How can an antibody grip a surface where greasy isoleucines and methionines lie among charged and polar groups? That is the problem posed by a helix and its neighbouring loops on our target, methylated-DNA--[protein]-cysteine S-methyltransferase.

Target sequence: MQSKSFYAKVYKIVSKIPKGKVATYQTIARLAGSPGAARAVGTAMKNNPDMKTIPCHRVVGSDGKMRGYSAGIGIITKIQMLKAEGVDIVGDRAQLQTSAWKT

Starting antibody Fv: VH: EVQLVESGGGLVKPGGSLRLSCAASGFTFSKYLMHWVRQTPEKRLEWVATISDSGSYKYFPDSVKGRFTISRDNAKNSLYLQMNSLRAEDTAVYYCARESVKILGGIAFFLDVWGQGTTVTVSS VL: DIVMTQTPLSLSVTPGQPASISCKSSQRLLKYVGYAWLNWYLQKPGQSPQLLIYYVSIRASGVPDRFSGSGSGTDFTLKISRVEAEDVGVYYCMQLDQVPQTFGGGTKVEIK

Folding the sequences together gives this model.
């Protein structure tokens, strides 16, 4: 169970992921100060209050796969958004080697 | 010029099957999400299927789920809709449509190219 | 499912006069206030639908500036500042905010 301040940190960090890059749930959890809280990051993304300014579609699994998306046609929409932003997608996976957000 | 051309419509009895085709030209078909949208005799528009650019993801509304399947052959620039267990309420003009995306400070999606449609009539 | 309700169902307009079409969603198109995935299509007589407005308010290529879209939340509007003969047809709103994607019931625009 994560505090209100943890979720605020998660949203602030996710809002900084640049267009054309992705971050993993684990990376966001670590940056928010709770490295074991990847599942809670997933919950925060599901409950995103402002998808215009908090680009939750840029958060992916550690294997590059999409876990879900709460808008449009779900995962299909998320993949299309990432491709349009210049994220390298092969199969259904974001290529973390080339598209992971550094820092 | 970008074009989508549907074919395969016709008259079929309830419980029957039809396969619709959509031939694409004038753009790189394999890069685009594709949809089937139908228009009822009452002129209502209804989304019926989506397929991802690779074909790996497919989605259907509950009204057709389990009865319709969607596929694509990117080498042939072709989209297909297999319709099984057809019902009278499936009577419609069926359009294939291309989805495009633009980045405008956010990401916008829209169906920018539609075919001319092919008519499916399900009647005894 | 999000129900999109259009009003009026039909509209008869004197050429050169304004027209306004309402599209209301049964749920807030919440996460993109003012930028919702809400599009407008025009189907002219004998033609397939064509994109008119996307992203609430952005005109598609080639669409005259007499067409404007606005709205947020549950309430969206298409306005035609001066209706012309070529504007005759059925106008549809469409939400793409969540599955299943749904269209409004249509508004028929005629010249009287």
């Amino acid at each position: 169970m994560q505090s209100k301040s943890f979720y605020a940190k998660v949203y602030k960090i996710v809002s900084k992921i640049p267009k054309g890059k992705v971050a993993t749930y684990q990376t966001i959890a670590r940056l928010a100060g709770s490295p074991g809280a990847a599942r809670a990051v997933g919950t925060a993304m599901k409950n995103n209050p402002d998808m215009k300014t908090i680009p939750c579609h840029r958060v992916v699994g550690s294997d590059g796969k999409m876990r879900g998306y709460s808008a449009g046609i779900g995962i299909i929409t998320k993949i299309q958004m990432l491709k349009a932003e210049g994220v390298d997608i092969v199969g259904d996976r974001a290529q973390l080697q080339t598209s992971a957000w550094k820092t | 010029e970008v074009q989508l051309v549907e074919s395969g419509g016709g008259l079929v009895k309830p419980g029957g099957s039809l396969r619709l085709s959509c031939a694409a030209s004038g753009f790189t078909f394999s890069k685009y999400l594709m949809h089937w949208v139908r228009q009822t005799p009452e002129k209502r528009l209804e989304w019926v299927a989506t397929i991802s650019d690779s074909g790996s993801y497919k989605y259907f509304p509950d009204s057709v789920k389990g009865r319709f399947t969607i596929s694509r052959d990117n080498a042939k620039n072709s989209l297909y809709l297999q319709m099984n267990s057809l019902r009278a309420e499936d009577t419609a003009v069926y359009y294939c449509a291309r989805e495009s995306v633009k980045i405008l400070g956010g990401i916008a999606f829209f169906l920018d190219v539609w075919g001319q449609g092919t008519t499916v009539t399900v009647s005894s | 499912d999000i129900v999109m309700t259009q009003t009026p169902l039909s509209l008869s307009v004197t050429p050169g006069q304004p027209a306004s079409i309402s599209c209301k969603s049964s749920q807030r198109l919440l996460k993109y206030v003012g930028y919702a995935w809400l599009n407008w299509y025009l189907q002219k007589p004998g033609q397939s639908p064509q994109l008119l407005i996307y992203y609430v308010s952005i005109r598609a290529s080639g669409v005259p500036d007499r067409f404007s879209g606005s709205g947020s939340g549950t309430d969206f509007t298409l306005k035609i500042s001066r209706v012309e003969a070529e504007d005759v047809g059925v106008y549809y709103c469409m939400q793409l905010d969540q599955v299943p994607q749904t269209f409004g019931g249509g508004t028929k625009v005629e010249i009287k």

Every complex here is modelled, so structures and outcomes are predictions, not measurements. Numbering runs sequentially along each chain. Each candidate is compared with the working design, the best so far.

## Heavy-chain Y59

Heavy-chain Y59 rests against target I73 and I76. What does Y to F at position 59 do to binding?

Prediction: Binding weakens. No reliable complex emerges, but since only the hydroxyl is removed, that group probably matters.

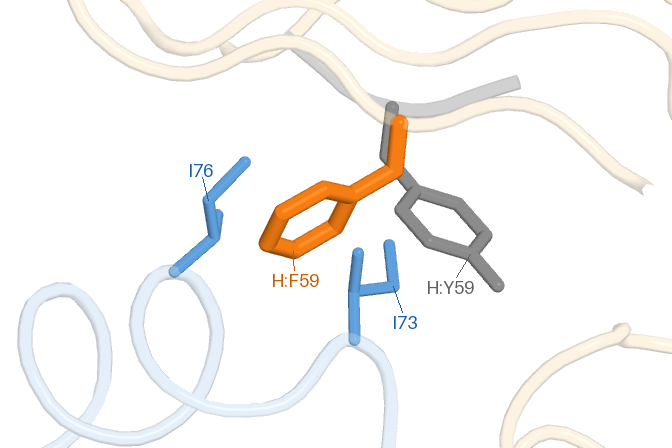
Heavy-chain Y to F at position 59 is shown with the old side chain gray, the new orange, and target I73 and I76 blue. In every panel, a dashed line is a polar contact in that particular model; some don't hold up in repeat predictions, and the text doesn't count them.

## Heavy-chain F109

Heavy-chain F109 covers target T77, Q80 and M81. Is F to G at position 109 bad news for binding?

Prediction: Yes, it is. The binder's placement is uncertain; losing the ring plausibly leaves a hollow against the helix.

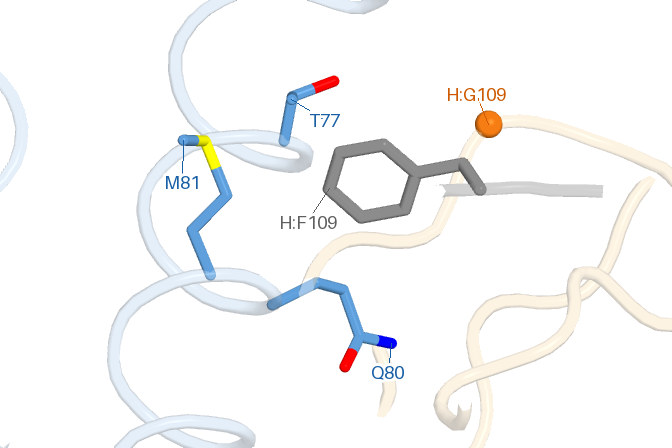
Heavy-chain F to G at position 109 appears with target T77, Q80 and M81.

## Light-chain L96

Light-chain L96 just grazes target G72. Does L to F at position 96 lose or gain affinity?

Prediction: It loses affinity. Without a dependable structure, we can only suspect that the ring crowds neighbouring antibody loops.

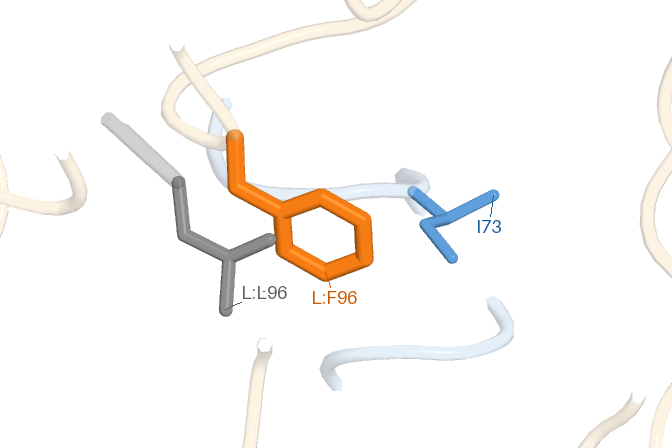
Light-chain L to F at position 96 appears with target I73.

## Heavy-chain V101

Heavy-chain V101 meets target A84. How does V to Q at position 101 affect binding?

Prediction: Binding becomes weaker. The new contacts are unresolved, though a long polar amide seems a poor partner for alanine's methyl group.

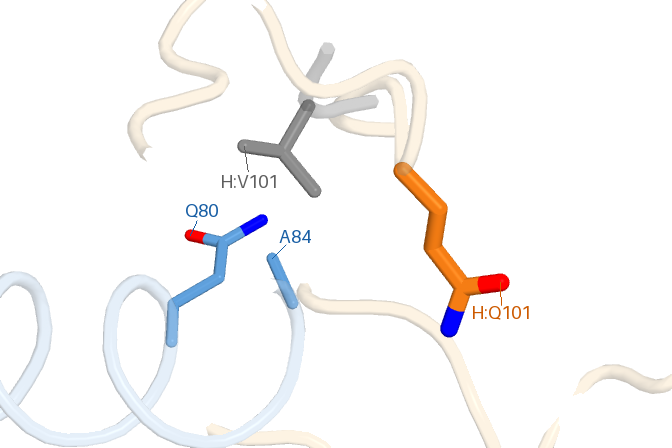
Heavy-chain V to Q at position 101 is overlaid on the earlier pose, beside target Q80 and A84.

## Heavy-chain Y57

Heavy-chain Y57 lies across target I75, I76, I79 and D92, hydrogen bonding to the last. Would Y to T at position 57 hurt binding?

Prediction: Yes, it hurts. The complex is poorly defined, but threonine is probably too short to span this patch.

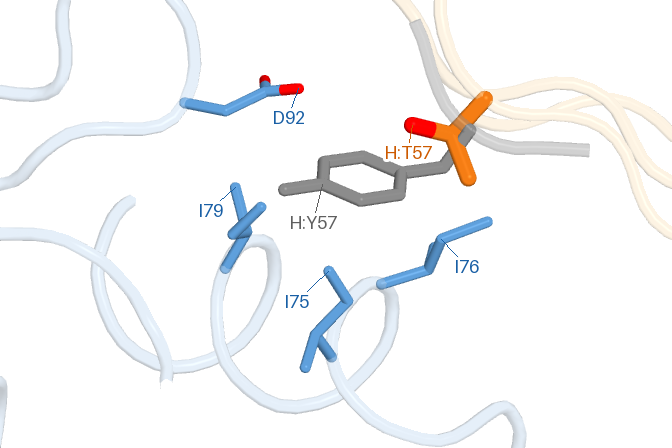
Heavy-chain Y to T at position 57 appears with target I75, I76, I79 and D92.

## Heavy-chain L33

Heavy-chain L33 presses against target I76 and Q80. Does affinity fall or rise with L to Y at position 33?

Prediction: It falls. No trustworthy arrangement results, perhaps because tyrosine needs more room than the helix leaves.

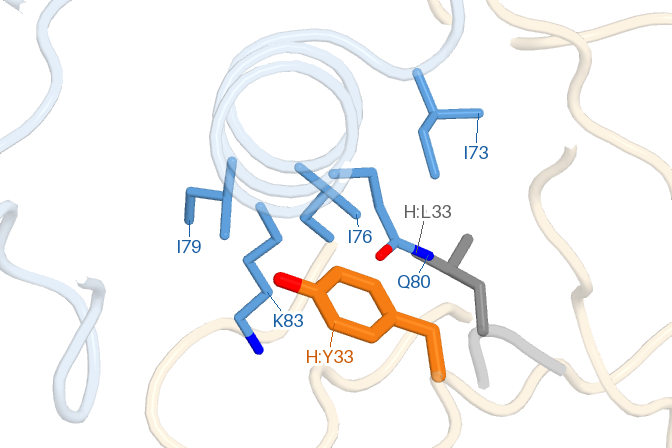
Heavy-chain L to Y at position 33 appears with target I73, I76, I79, Q80 and K83.

## Light-chain L96 again

Return to light-chain L96, at the fringe of target G72. What does L to P at position 96 mean for binding?

Prediction: Binding weakens. The geometry is unsettled, but proline may distort this loop, whose backbone hydrogen bonds to target G72.

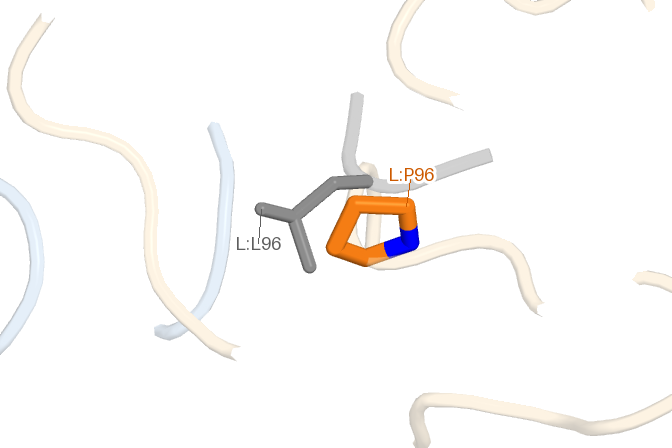
Light-chain L to P at position 96 has no target residue near enough to draw.

## Light-chain Q98

Light-chain Q98 also brushes target G72. Is Q to W at position 98 bad news for binding?

Prediction: Yes, it's bad news. No clear contacts explain it; tryptophan might disturb flanking light-chain D97 and V99, which bond to that glycine's backbone.

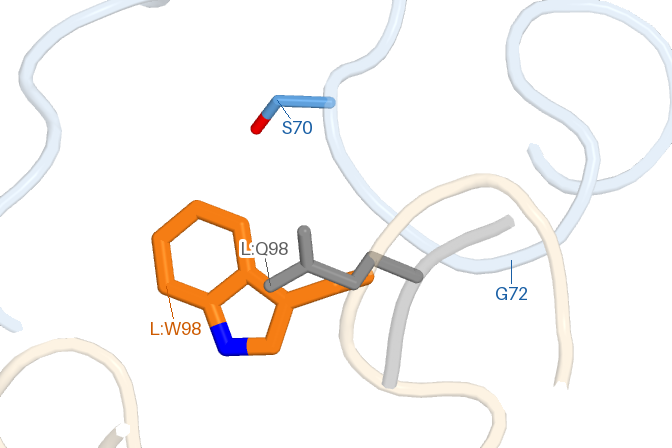
Light-chain Q to W at position 98 appears with target S70 and G72.

## Heavy-chain L33 again

The working design is still the start, with heavy-chain L33 against target I76 and Q80. Does L to V at position 33 lose or gain affinity?

Prediction: It gains a great deal, and becomes the working design. Valine keeps both partners. Heavy-chain S54 and S56 now hydrogen bond to target D92 in place of heavy-chain Y57, although heavy-chain D53 comes near that like charge. The shorter side chain may let the neighbouring loop settle better, which would also fit tyrosine's result.

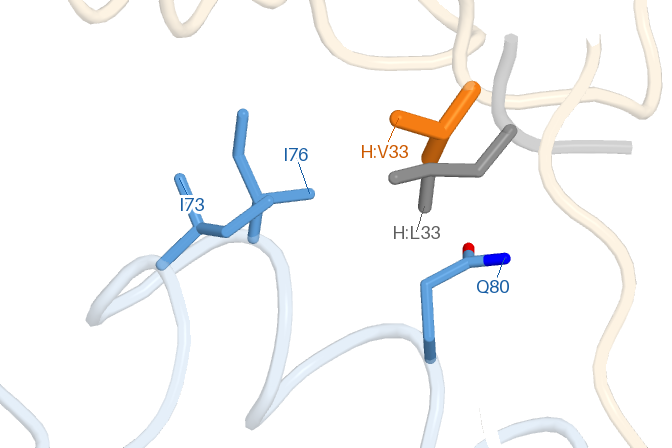
Heavy-chain L to V at position 33 appears with target I73, I76 and Q80.

## Heavy-chain Y59 again

Heavy-chain Y59 now hydrogen bonds to the backbone of target I75, besides touching I73 and I76. What follows from Y to W at position 59?

Prediction: Binding becomes much weaker, with no convincing fit. Tryptophan, like phenylalanine, lacks the hydroxyl, and its bulk may add strain.

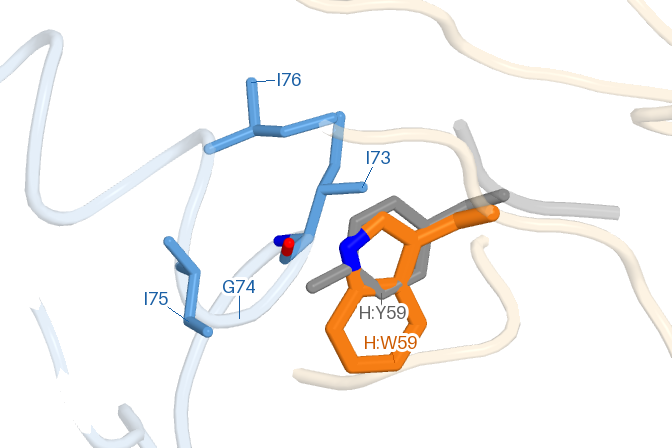
Heavy-chain Y to W at position 59 appears with target I73, G74, I75 and I76.

## Heavy-chain F109 again

Heavy-chain F109 still covers target T77, Q80 and M81. Does F to T at position 109 harm binding?

Prediction: Yes, severely. Threonine holds no lasting target contact. Heavy-chain V101 picks up target Q80, while heavy-chain I107 leaves target E85. A small polar group apparently cannot fill the ring's space.

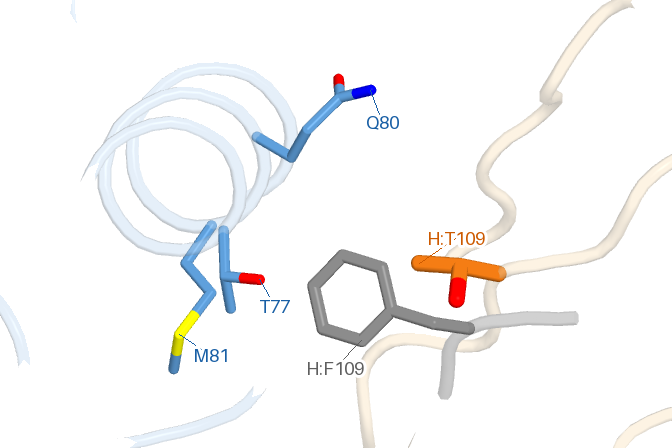
Heavy-chain F to T at position 109 appears with target T77, Q80 and M81.

## Light-chain Y32

Light-chain Y32 leans on target M51. Can you tell whether Y to V at position 32 loses or gains affinity?

Prediction: Neither appreciably, so tyrosine stays. Valine still reaches target M51, suggesting that a modest nonpolar surface suffices. Elsewhere, heavy-chain Y59 gains target G74, and heavy-chain I107 gains target A84.

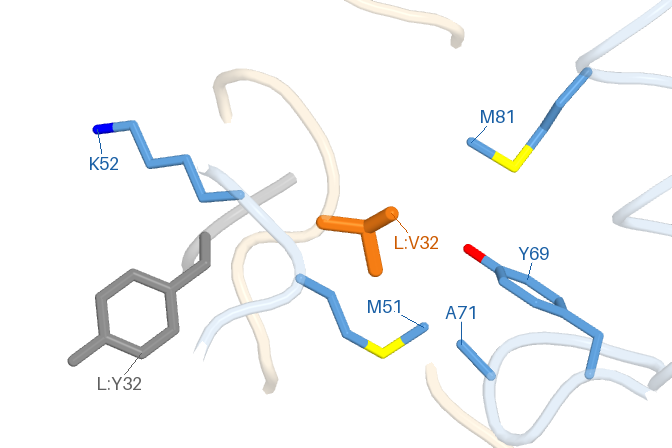
Light-chain Y to V at position 32 appears with target M51, K52, Y69, A71 and M81, the old binder overlaid on the new pose.

## Light-chain W37

Light-chain W37 spans target A71, G72, T77 and M81. What consequence does W to G at position 37 have?

Prediction: Binding becomes far weaker. The binder cannot be placed with confidence, probably because nothing replaces the broad ring bridging the target's loop and helix.

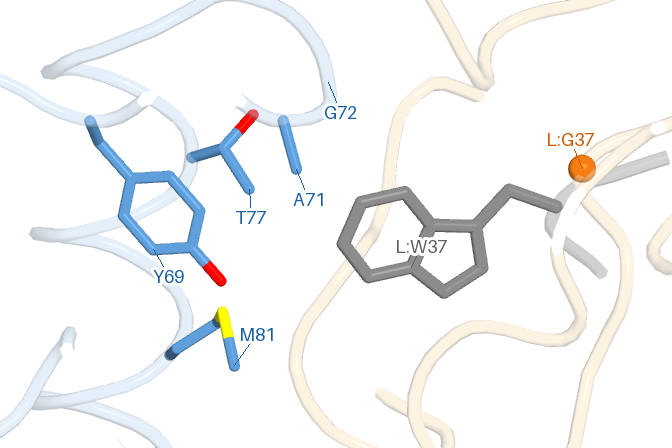
Light-chain W to G at position 37 appears with target Y69, A71, G72, T77 and M81.

## Light-chain V33

Light-chain V33 scarcely reaches target K52. Is V to Q at position 33 bad news for binding?

Prediction: Neither good nor bad, and valine stays. Glutamine only skims target K52, R58 and E85, so this position likely contributes little.

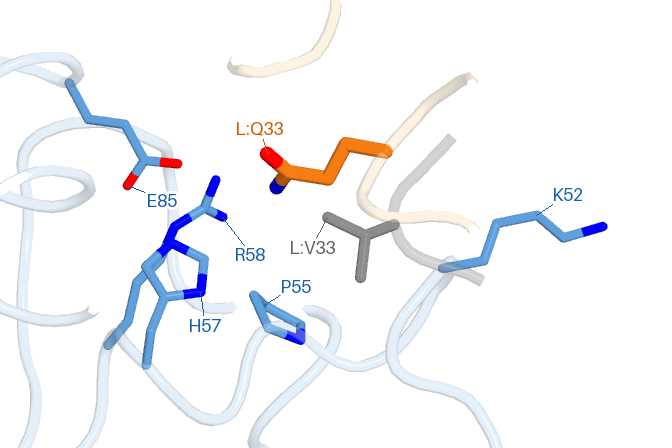
Light-chain V to Q at position 33 appears with target K52, P55, H57, R58 and E85, the old binder overlaid on the new pose.

## Light-chain Q101

Light-chain Q101 sits against target I73. Does Q to L at position 101 lower or raise affinity?

Prediction: It raises affinity, and the mutation is carried forward. Leucine meets the same isoleucine, presumably matching its hydrocarbon surface without the cost of stripping water from an amide.

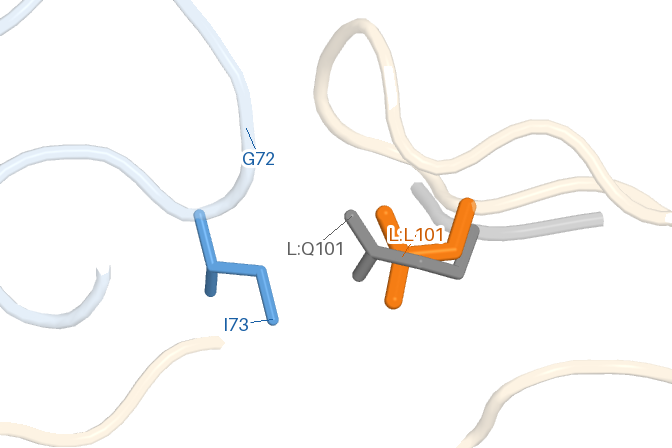
Light-chain Q to L at position 101 appears with target G72 and I73.

## Heavy-chain F109 revisited

In this working design too, heavy-chain F109 contacts target T77, Q80 and M81. How does binding respond to F to N at position 109?

Prediction: It weakens greatly. Asparagine merely brushes target G72, I73, T77 and Q80. Heavy-chain E99 gains a hydrogen bond to target Q80, but heavy-chain V33, heavy-chain I107 and light-chain W37 lose target Q80, E85 and M81 respectively. As with glycine and threonine, missing nonpolar bulk is the likely cause.

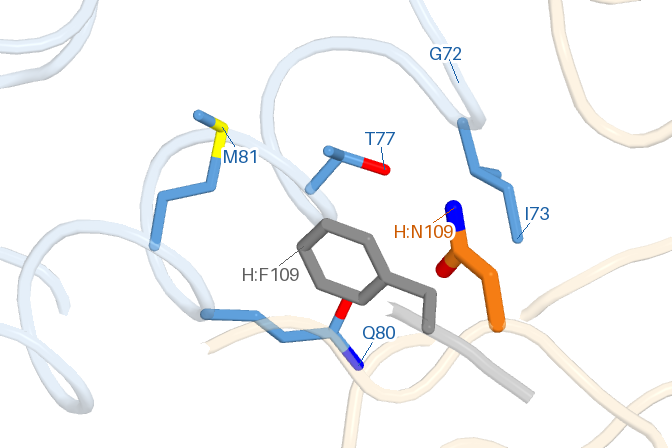
Heavy-chain F to N at position 109 appears with target G72, I73, T77, Q80 and M81.

## Light-chain Y35

Light-chain Y35 makes only glancing contact with target K52. Is affinity lost or gained with Y to E at position 35?

Prediction: It is gained, and we keep the mutation. Glutamate has no persistent target partner. Light-chain Y32 adds target A71, while light-chain K31 nears the like charge of target K52. The contacts don't clearly explain the gain; a negative charge may help offset those lysines.

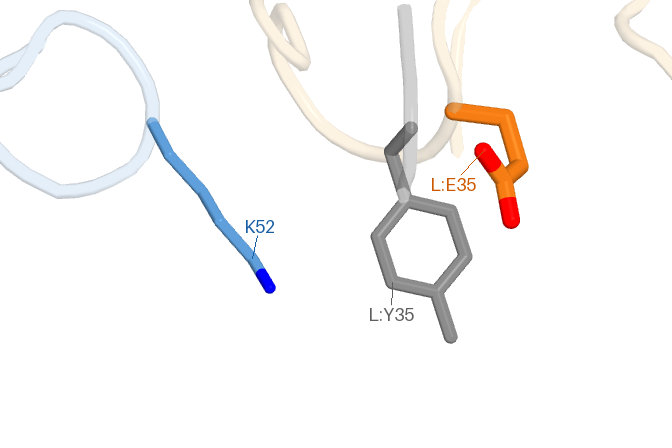
Light-chain Y to E at position 35 appears with target K52.

## Heavy-chain I107

Heavy-chain I107 touches target M81, A84 and E85. Would I to F at position 107 be bad news for binding?

Prediction: No, it's good news, and the mutation stays. Phenylalanine lies along target T77, Q80, M81 and A84. Heavy-chain F109 trades target Q80 and M81 for G72 and I73, and heavy-chain K102 replaces heavy-chain I103 against target A84. Together the two rings seem to cover helix and loop more fully.

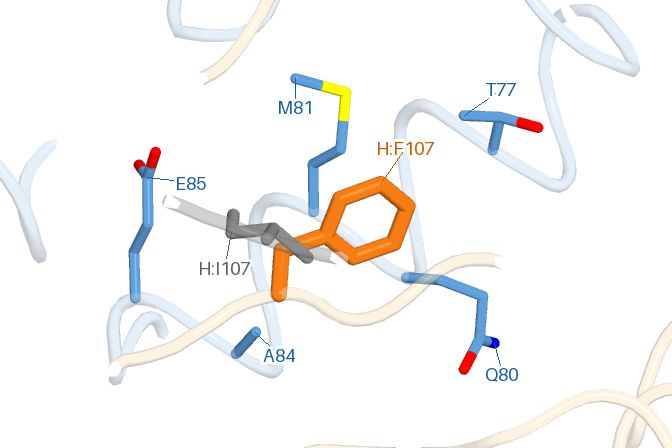
Heavy-chain I to F at position 107 appears with target T77, Q80, M81, A84 and E85.

## What this target asks of a binder

The best design overall carries heavy-chain V33 and F107 with light-chain E35 and L101, and is predicted to bind far better than the start.

Final sequence: VH: EVQLVESGGGLVKPGGSLRLSCAASGFTFSKYVMHWVRQTPEKRLEWVATISDSGSYKYFPDSVKGRFTISRDNAKNSLYLQMNSLRAEDTAVYYCARESVKILGGFAFFLDVWGQGTTVTVSS VL: DIVMTQTPLSLSVTPGQPASISCKSSQRLLKYVGEAWLNWYLQKPGQSPQLLIYYVSIRASGVPDRFSGSGSGTDFTLKISRVEAEDVGVYYCMQLDQVPLTFGGGTKVEIK

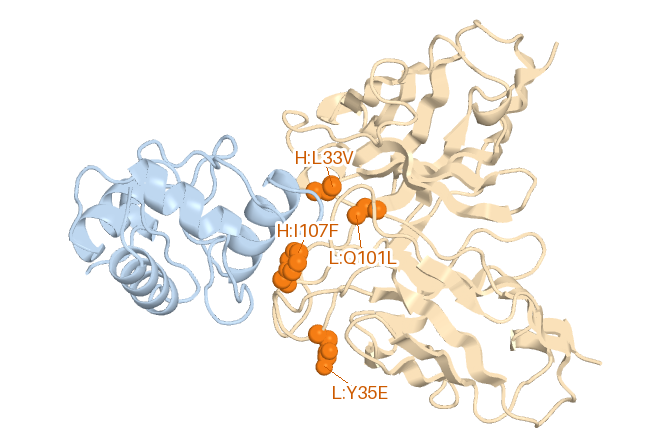
The final complex shows the target in pale blue, the binder in pale orange, and side chains differing from the start as orange spheres.

The predictions favor aromatic cover over the target's loop and helix from A71 to A84, supplied by heavy-chain F107 and F109 and light-chain W37. Around the target's isoleucines, they favor tyrosines at heavy-chain 57 and 59, compact valine at heavy-chain 33, and nonpolar leucine at light-chain 101. At the rim, glutamate is preferred to tyrosine at light-chain 35, while light-chain 32 and 33 tolerate the mutations tried.

Polar contacts frame this modelled core: heavy-chain D53 forms a salt bridge with target K83, heavy-chain S54 and S56 hydrogen bond to target D92, and the backbones of light-chain D97 and V99 hold target G72.

The predictions argue against shrinking the central aromatics, swapping heavy-chain Y59 for phenylalanine or tryptophan, or putting glutamine at heavy-chain 101. They also disfavor aromatic bulk at heavy-chain 33 and light-chain 96 and 98, and proline at light-chain 96.